Biochemist: A histidine on a loop of Crocus vernus mannose-specific lectin 3 meets both chains of this antibody Fv. The target is the bulb-type lectin domain: NNVLLTGDVIHTDNQLSYESAAFVMQGDCNLVLYNEAGGFQSNTHGRGVDCTLRLNNRGQLEIHSANSNTPVWVYPRSVNTVRGNYAATLGPDQHVTIYGPAIWSTPAAA

The starting antibody is: VH: QVQLVQSGAEVKKPGASVKVSCKGSGYTFSKYIIHWVRQAPGQRLEWIGEILVHLGLVRYNQKFKGRVTLTVDISASTAYMELSSLRSEDTAVYYCARKDYRMSALDIWGQGTLVTVSS VL: DVVMTQSPLSLPVTPGEPASISCRSSQSVADEDGYLTLNWYLQKPGQSPQLLIYGASNRFSGVPDRFSGSGSGTDFTLKISRVEAEDVGVYYCMQLGELPYTFGQGTKVEIK

In silico complex, binder last:
Amino acid sequence: NNVLLTGDVIHTDNQLSYESAAFVMQGDCNLVLYNEAGGFQSNTHGRGVDCTLRLNNRGQLEIHSANSNTPVWVYPRSVNTVRGNYAATLGPDQHVTIYGPAIWSTPAAA
Amino acid sequence: QVQLVQSGAEVKKPGASVKVSCKGSGYTFSKYIIHWVRQAPGQRLEWIGEILVHLGLVRYNQKFKGRVTLTVDISASTAYMELSSLRSEDTAVYYCARKDYRMSALDIWGQGTLVTVSS
Amino acid sequence: DVVMTQSPLSLPVTPGEPASISCRSSQSVADEDGYLTLNWYLQKPGQSPQLLIYGASNRFSGVPDRFSGSGSGTDFTLKISRVEAEDVGVYYCMQLGELPYTFGQGTKVEIK
Repeated sequence: NNVLLTGDVIHTDNQLSYESAAFVMQGDCNLVLYNEAGGFQSNTHGRGVDCTLRLNNRGQLEIHSANSNTPVWVYPRSVNTVRGNYAATLGPDQHVTIYGPAIWSTPAAA
Repeated sequence: QVQLVQSGAEVKKPGASVKVSCKGSGYTFSKYIIHWVRQAPGQRLEWIGEILVHLGLVRYNQKFKGRVTLTVDISASTAYMELSSLRSEDTAVYYCARKDYRMSALDIWGQGTLVTVSS
Repeated sequence: DVVMTQSPLSLPVTPGEPASISCRSSQSVADEDGYLTLNWYLQKPGQSPQLLIYGASNRFSGVPDRFSGSGSGTDFTLKISRVEAEDVGVYYCMQLGELPYTFGQGTKVEIK
């Protein structure tokens, strides 16, 4: 799976993946992008326990520790976006890109 | 007891390769990250890279990319570091170390493996 | 690369006296929230490094309280309040804020 939607959760030790690239919510609470380029890390190792990754309704990634009600990390820290549904996607360019907000959806089933 | 036990000393000629093993015991090997660090005689410690054990994902010091390969065998609780195209300046003690997942620190170190590259 | 610079590189001490070791990074190793990924290790003669301090100021389990760490931004200090014979060896600082992770040159502490 290569997409994290607003409201989705990536649990500890799980990932987004696309071919050889991976975006991992690690057990040490670090969020790491493994790719053929420069990679990325949130540099939050040691900051929490059983950390999870979420995407909020302003298009920001959040790392949450099981023992806290506030995120240990929010990125980007400052956004000028509207409330909506967003998608964080790991694609062929081996980067995670956040798109949104959603403009239109096909109608839900009855 | 938690420990990392490394393979024995190696003597190699320039141009050869070496593969050092690092066996973990006393803990759940797949839950951790293994780092590799070397120390040439009289020199500072130098980070080589790390491997996220449960997925086999690696990050390398770019100085060594192209010559170093980190792998794991989870069923054997063993990590490996292979360094190719050896040169005399690769003579060093090579360490594996476990990163504690609640700290940002290398809490358990192997005993070290001396690799000597000489003609 | 983040360059870690230690001083002094050699530190002869008399047992019972304090010791202080400085570590300076070429750029901040703190994140925007001020969290530090700076560690201190001791390598006793003939041994592997052992962890002393993590997160700049937290003693690792089993490390005597005569060891303390402090600092922020780019300047960090390890202090030993009363040096004992078992404290001899080379002390290294290490940053884990930015790849490649890097160590200081080491400070050799020895009894004079």

How should I read the comparisons?

Structural biologist: The structures and binding effects all come from computation, not measurement. Each candidate is compared with the reference, the best design so far. Numbering runs sequentially along each chain.

Biochemist: Heavy-chain S104, in CDR-H3, rests against that histidine, lectin H45. What does S104→H do?

Structural biologist: It is predicted to bind far worse. No reliable pose emerges, so I can only suspect that the ring is too bulky here.

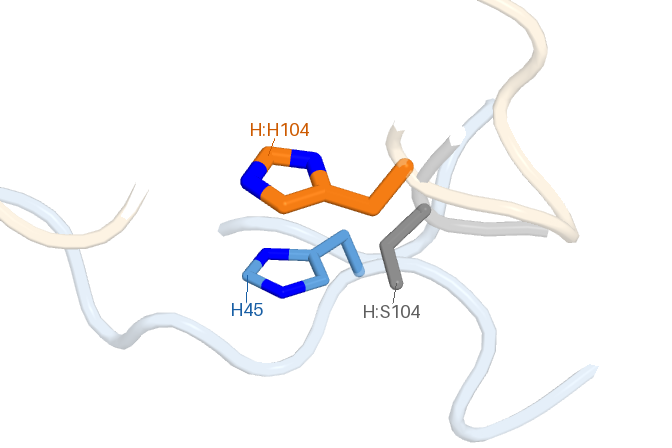
Heavy-chain S104→H beside lectin H45, with the old side chain gray, the new one orange and the target blue. Dashes in these pictures mark polar contacts in a single prediction; the text goes by what most predictions agree on, which may be fewer bonds.

Biochemist: What about heavy-chain L52→T/R59→W with light-chain Y35→S/L96→H? In that order, the originals touch lectin Q26 and Y34; V32, Y34 and Q41; R47; and H45.

Structural biologist: That is computed to be strongly unfavorable. The antibody's placement becomes uncertain, and no single mutation can be blamed.

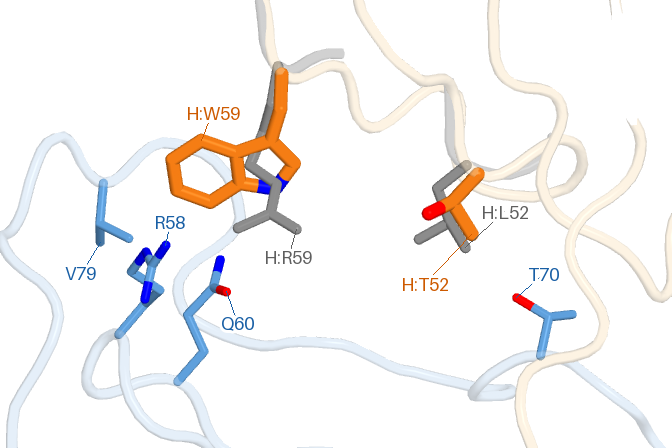
Heavy-chain L52→T/R59→W near lectin R58, Q60, T70 and V79, with the old binder overlaid on the new pose.

Biochemist: And light-chain L96→H alone? This CDR-L3 leucine lies against lectin H45 and hydrogen-bonds to it through its own backbone.

Structural biologist: It is predicted to bind worse. The histidine bonds to lectin H45 and Q41, but heavy-chain K99 loses hold of H45, suggesting a disturbed fit around that ring.

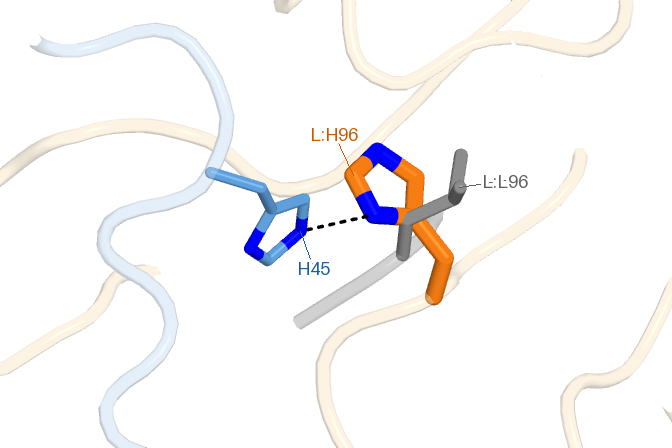
Light-chain L96→H with lectin H45.

Biochemist: Take heavy-chain L52→H/S104→Q with light-chain T37→L/G97→N. The heavy-chain pair touches lectin Q26, Y34 and H45; T37 grazes lectin N43 and H45, and G97's backbone bonds to N43.

Structural biologist: I expect that to hurt badly. Without a trustworthy pose, the cause stays open.

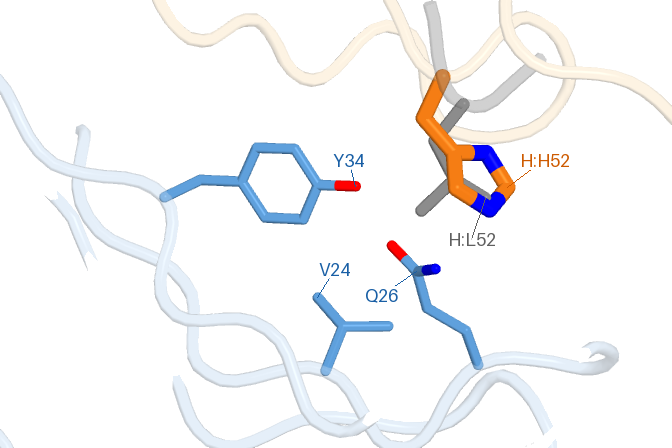
Heavy-chain L52→H among lectin V24, Q26 and Y34.

Biochemist: Heavy-chain K99, in CDR-H3, forms a salt bridge with lectin D28 and contacts H45. How does K99→Q fare?

Structural biologist: It is computed to be unfavorable here. Glutamine hydrogen-bonds to D28, but both it and light-chain L96 lose lectin H45, which may matter more than the charge.

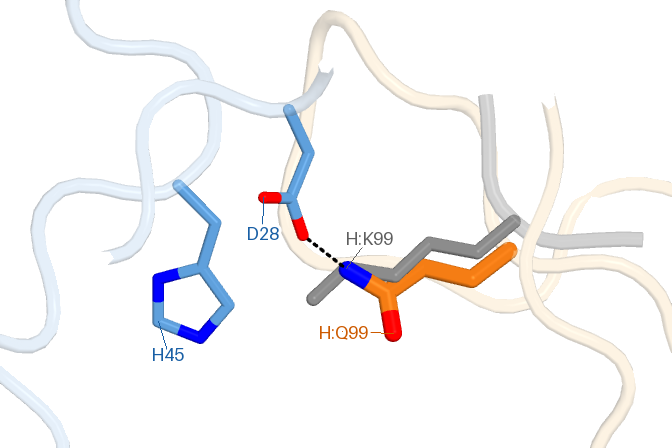
Heavy-chain K99→Q with lectin D28 and H45.

Biochemist: Light-chain T37, in CDR-L1, only brushes lectin N43 and H45. What about T37→Y?

Structural biologist: That is predicted to bind better and becomes the reference. Tyrosine lies against H45 and hydrogen-bonds to the lectin backbone at N43 and H45, while heavy-chain S104 gains bonds to the same loop. The longer reach probably outweighs a lost salt bridge between light-chain D33 and lectin R77.

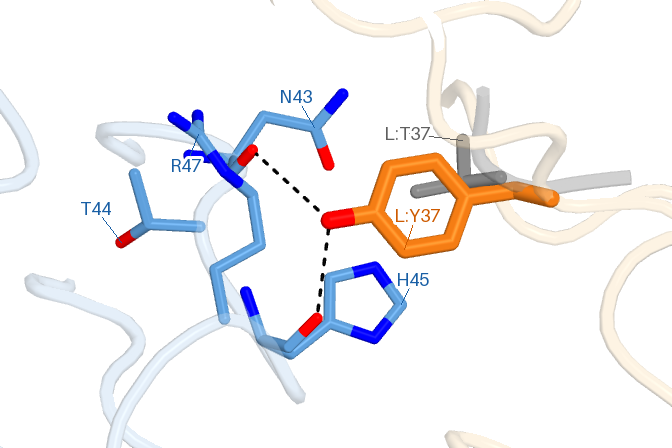
Light-chain T37→Y with lectin N43, T44, H45 and R47.

Biochemist: Heavy-chain R59, in CDR-H2, lies across lectin V32 and Y34 and hydrogen-bonds to Q41. And R59→H?

Structural biologist: It is predicted to be very harmful, leaving no dependable pose. Histidine is probably too short to supply both the packing and the hydrogen bond.

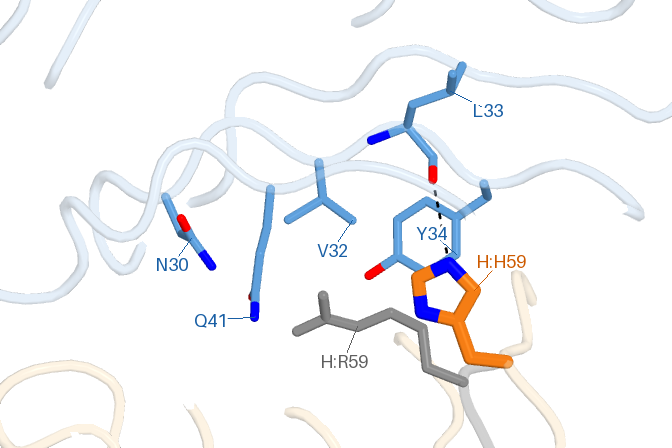
Heavy-chain R59→H near lectin V32, Y34 and Q41.

Biochemist: Consider heavy-chain L55→T/Y101→D with light-chain Y37→E/L96→H. L55 touches lectin Q15 and V24, Y101 touches lectin G27 and D28, and both light-chain residues bond to lectin H45.

Structural biologist: This candidate is predicted to bind far worse, with its pose unresolved. Aspartate could repel lectin D28, but that mutation isn't isolated.

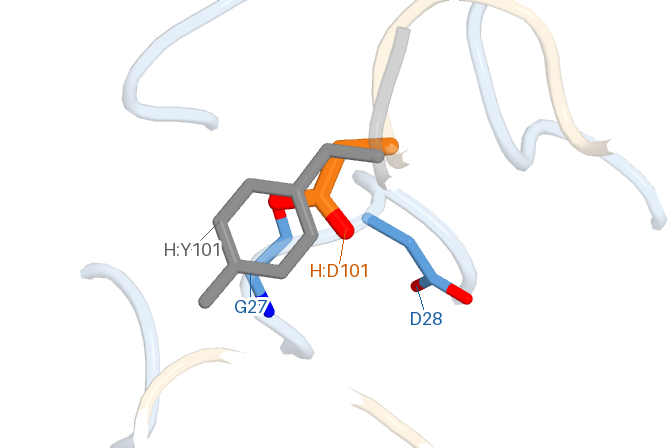
Heavy-chain Y101→D with lectin G27 and D28.

Biochemist: What of heavy-chain L57→F/R102→V/S104→L with light-chain L99→Q? The first three contact lectin A22 and Y34; V49; and H45 and G46. L99 has no consistent partner.

Structural biologist: The set is computed to be highly unfavorable. No convincing complex forms; crowding at heavy-chain 104 is one possible cause.

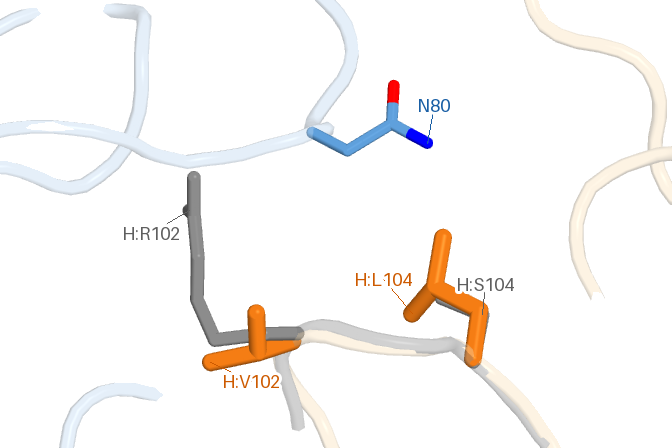
Heavy-chain R102→V/S104→L near lectin N80, with the old binder overlaid on the new pose.

Biochemist: Heavy-chain E50, in CDR-H2, hardly reaches lectin Y34. What happens with E50→V?

Structural biologist: It is expected to hurt greatly, and the pose becomes unreliable. That faint contact doesn't explain the result.

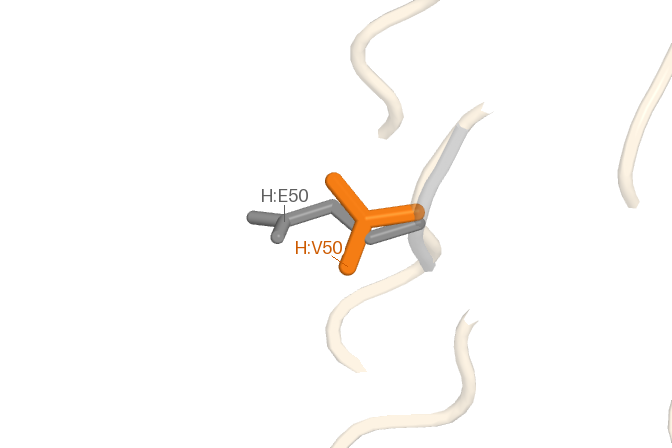
Heavy-chain E50→V, with the old binder overlaid on the new pose and no lectin residue within drawing range.

Biochemist: In the current reference, light-chain L96 makes only its backbone bond to lectin H45. How about L96→V?

Structural biologist: It is predicted to be helpful and joins light-chain Y37 in the reference. Valine keeps the bond and adds packing against H45, perhaps because its compact shape fits better.

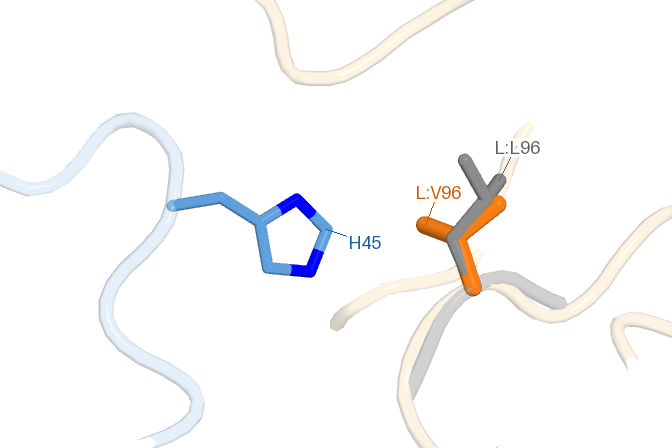
Light-chain L96→V with lectin H45.

Biochemist: And light-chain V96→D, replacing that valine against lectin H45?

Structural biologist: Alone, it is predicted to bind far worse. The backbone bond survives, but the packing goes, as does heavy-chain K99's bond to H45. These surroundings may poorly compensate a partly buried charge.

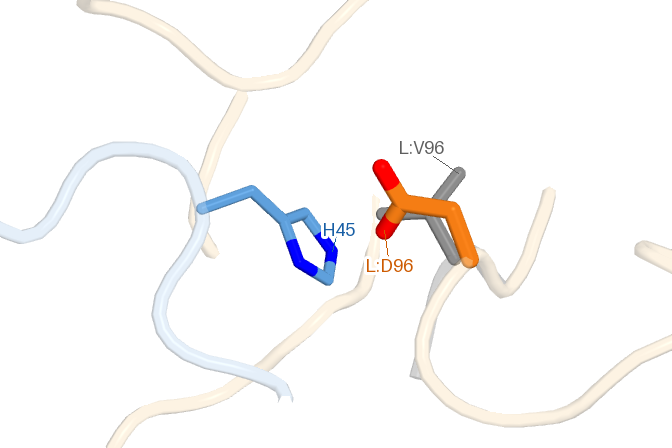
Light-chain V96→D with lectin H45.

Biochemist: Next door, light-chain G97 bonds through its backbone to lectin N43. What does G97→L give?

Structural biologist: It is computed to be very unfavorable. Leucine presses against N43, its backbone bond moves to lectin Q41, and heavy-chain contacts with lectin Q15, G27 and H45 are lost. The added bulk seems to shift the interface.

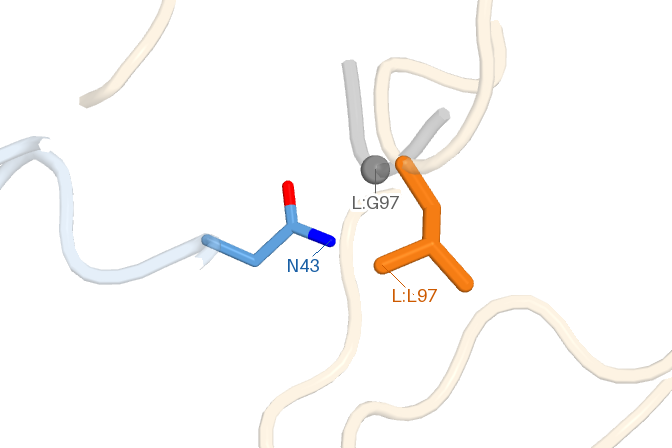
Light-chain G97→L with lectin N43.

Biochemist: How about heavy-chain R59→V/Y101→H/S104→T with light-chain Y35→W? The originals meet lectin V32, Y34 and Q41; G27 and D28; H45 and G46; and R47.

Structural biologist: Together they are predicted to be severely harmful. The pose is too uncertain to interpret, though losing heavy-chain R59 may contribute.

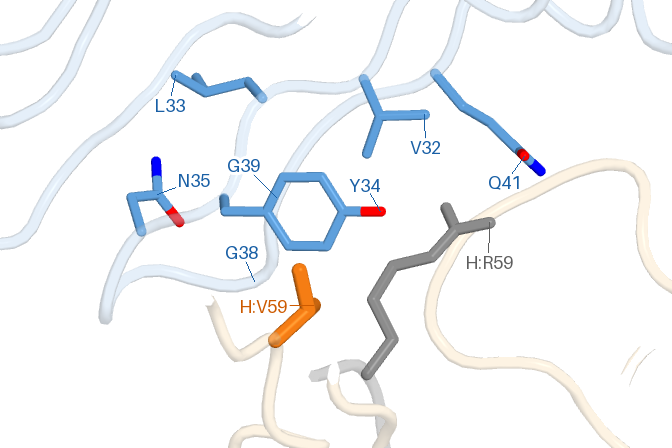
Heavy-chain R59→V near lectin V32, Y34 and Q41.

Biochemist: Take heavy-chain I33→L/Y101→R/S104→G with light-chain V96→D. I33, in CDR-H1, skims lectin Q26 and D28, Y101 covers lectin G27 and D28, S104 bonds to lectin H45 and G46, and V96 contacts H45.

Structural biologist: This is predicted to bind better, and all four enter the reference. Heavy-chain R101 forms a salt bridge with lectin D13 and retains G27, while heavy-chain L33 and G104 make only glancing contact. Heavy-chain K31 also pairs with D13. Light-chain D96 now adds a hydrogen bond to lectin H45, so its effect apparently depends on its neighbors. No single mutation can take the credit.

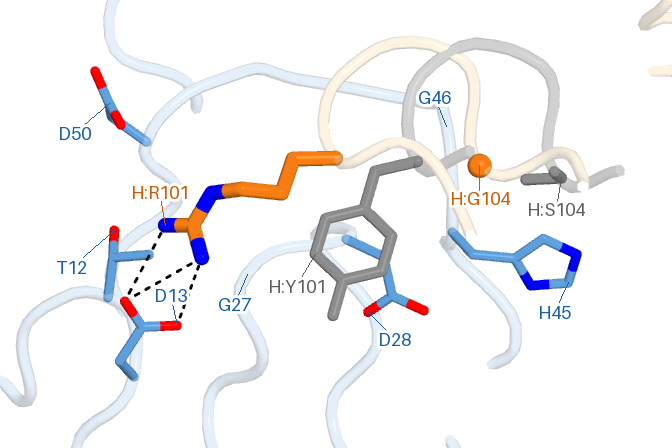
Heavy-chain Y101→R/S104→G with lectin D13, G27, D28, H45 and G46.

Biochemist: What about heavy-chain K99→Q/R102→Y/M103→T with light-chain Y101→W? K99 contacts lectin D28 and H45, and R102 touches lectin V49. M103 just grazes lectin G46, as light-chain Y101 does H45.

Structural biologist: The combination is computed to be slightly favorable and becomes the reference. Heavy-chain Q99 hydrogen-bonds to D28, Y102 keeps the V49 contact, and T103 stays marginal. Light-chain W101 and D96 both settle against H45, possibly replacing the packing that lysine supplied.

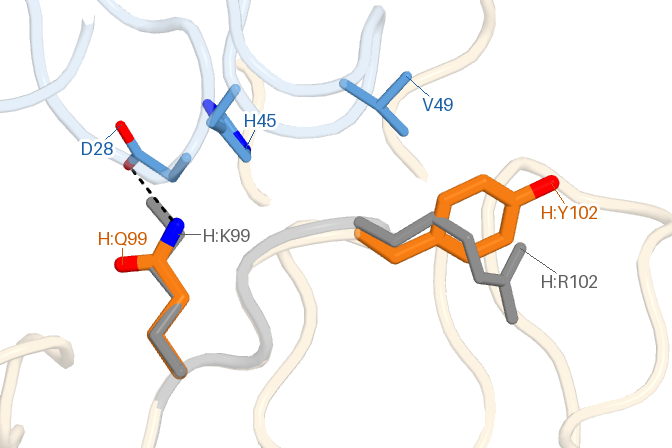
Heavy-chain K99→Q/R102→Y with lectin D28, H45 and V49.

Biochemist: With that glutamine bonded to lectin D28, what does heavy-chain Q99→K do?

Structural biologist: It is predicted to be harmless, binding about equally, so the reference keeps glutamine. Lysine regains the D28 salt bridge and touches lectin H45, but light-chain W101 loses its H45 contact. The changes may cancel.

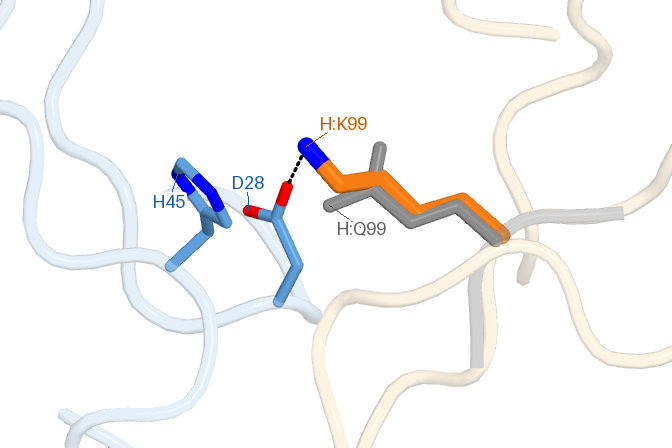
Heavy-chain Q99→K with lectin D28 and H45.

Biochemist: Which design comes out best overall?

Structural biologist: The one carrying heavy-chain I33→L/K99→Q/Y101→R/R102→Y/M103→T/S104→G and light-chain T37→Y/L96→D/Y101→W. It is predicted to bind far better than the start, with a confidently modelled interface. Its sequence is: VH: QVQLVQSGAEVKKPGASVKVSCKGSGYTFSKYLIHWVRQAPGQRLEWIGEILVHLGLVRYNQKFKGRVTLTVDISASTAYMELSSLRSEDTAVYYCARQDRYTGALDIWGQGTLVTVSS VL: DVVMTQSPLSLPVTPGEPASISCRSSQSVADEDGYLYLNWYLQKPGQSPQLLIYGASNRFSGVPDRFSGSGSGTDFTLKISRVEAEDVGVYYCMQDGELPWTFGQGTKVEIK

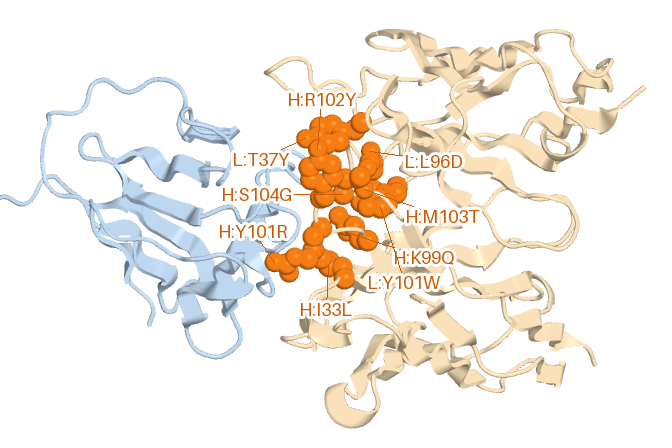
The whole final complex, with the lectin pale blue, the antibody pale orange and side chains differing from the start as orange spheres.

Biochemist: So what does this target want from a binder?

Structural biologist: The predictions favor a close fit around lectin H45. Light-chain Y37 reaches that loop with its ring and hydroxyl, and either light-chain W101 or heavy-chain K99 can flank the histidine. Light-chain 96 suits valine, or aspartate only alongside other mutations. Heavy-chain 104 appears to need a small residue, and light-chain 97 is best left as glycine.

Over the lectin strands bearing V24, V32 and Y34, the favored design keeps heavy-chain leucines 52, 55 and 57 and the long R59. Heavy-chain H54 and R101 meet lectin D13, glutamine or lysine at heavy-chain 99 meets lectin D28, and heavy-chain Y102 covers lectin V49. Acidic light-chain D31, E32 and D33 pair with lectin R47 and R77.

The predictions argue against bulk at heavy-chain 104 or light-chain 97, histidine at heavy-chain 59 or light-chain 96, and valine in place of heavy-chain E50, however little that glutamate touches the lectin.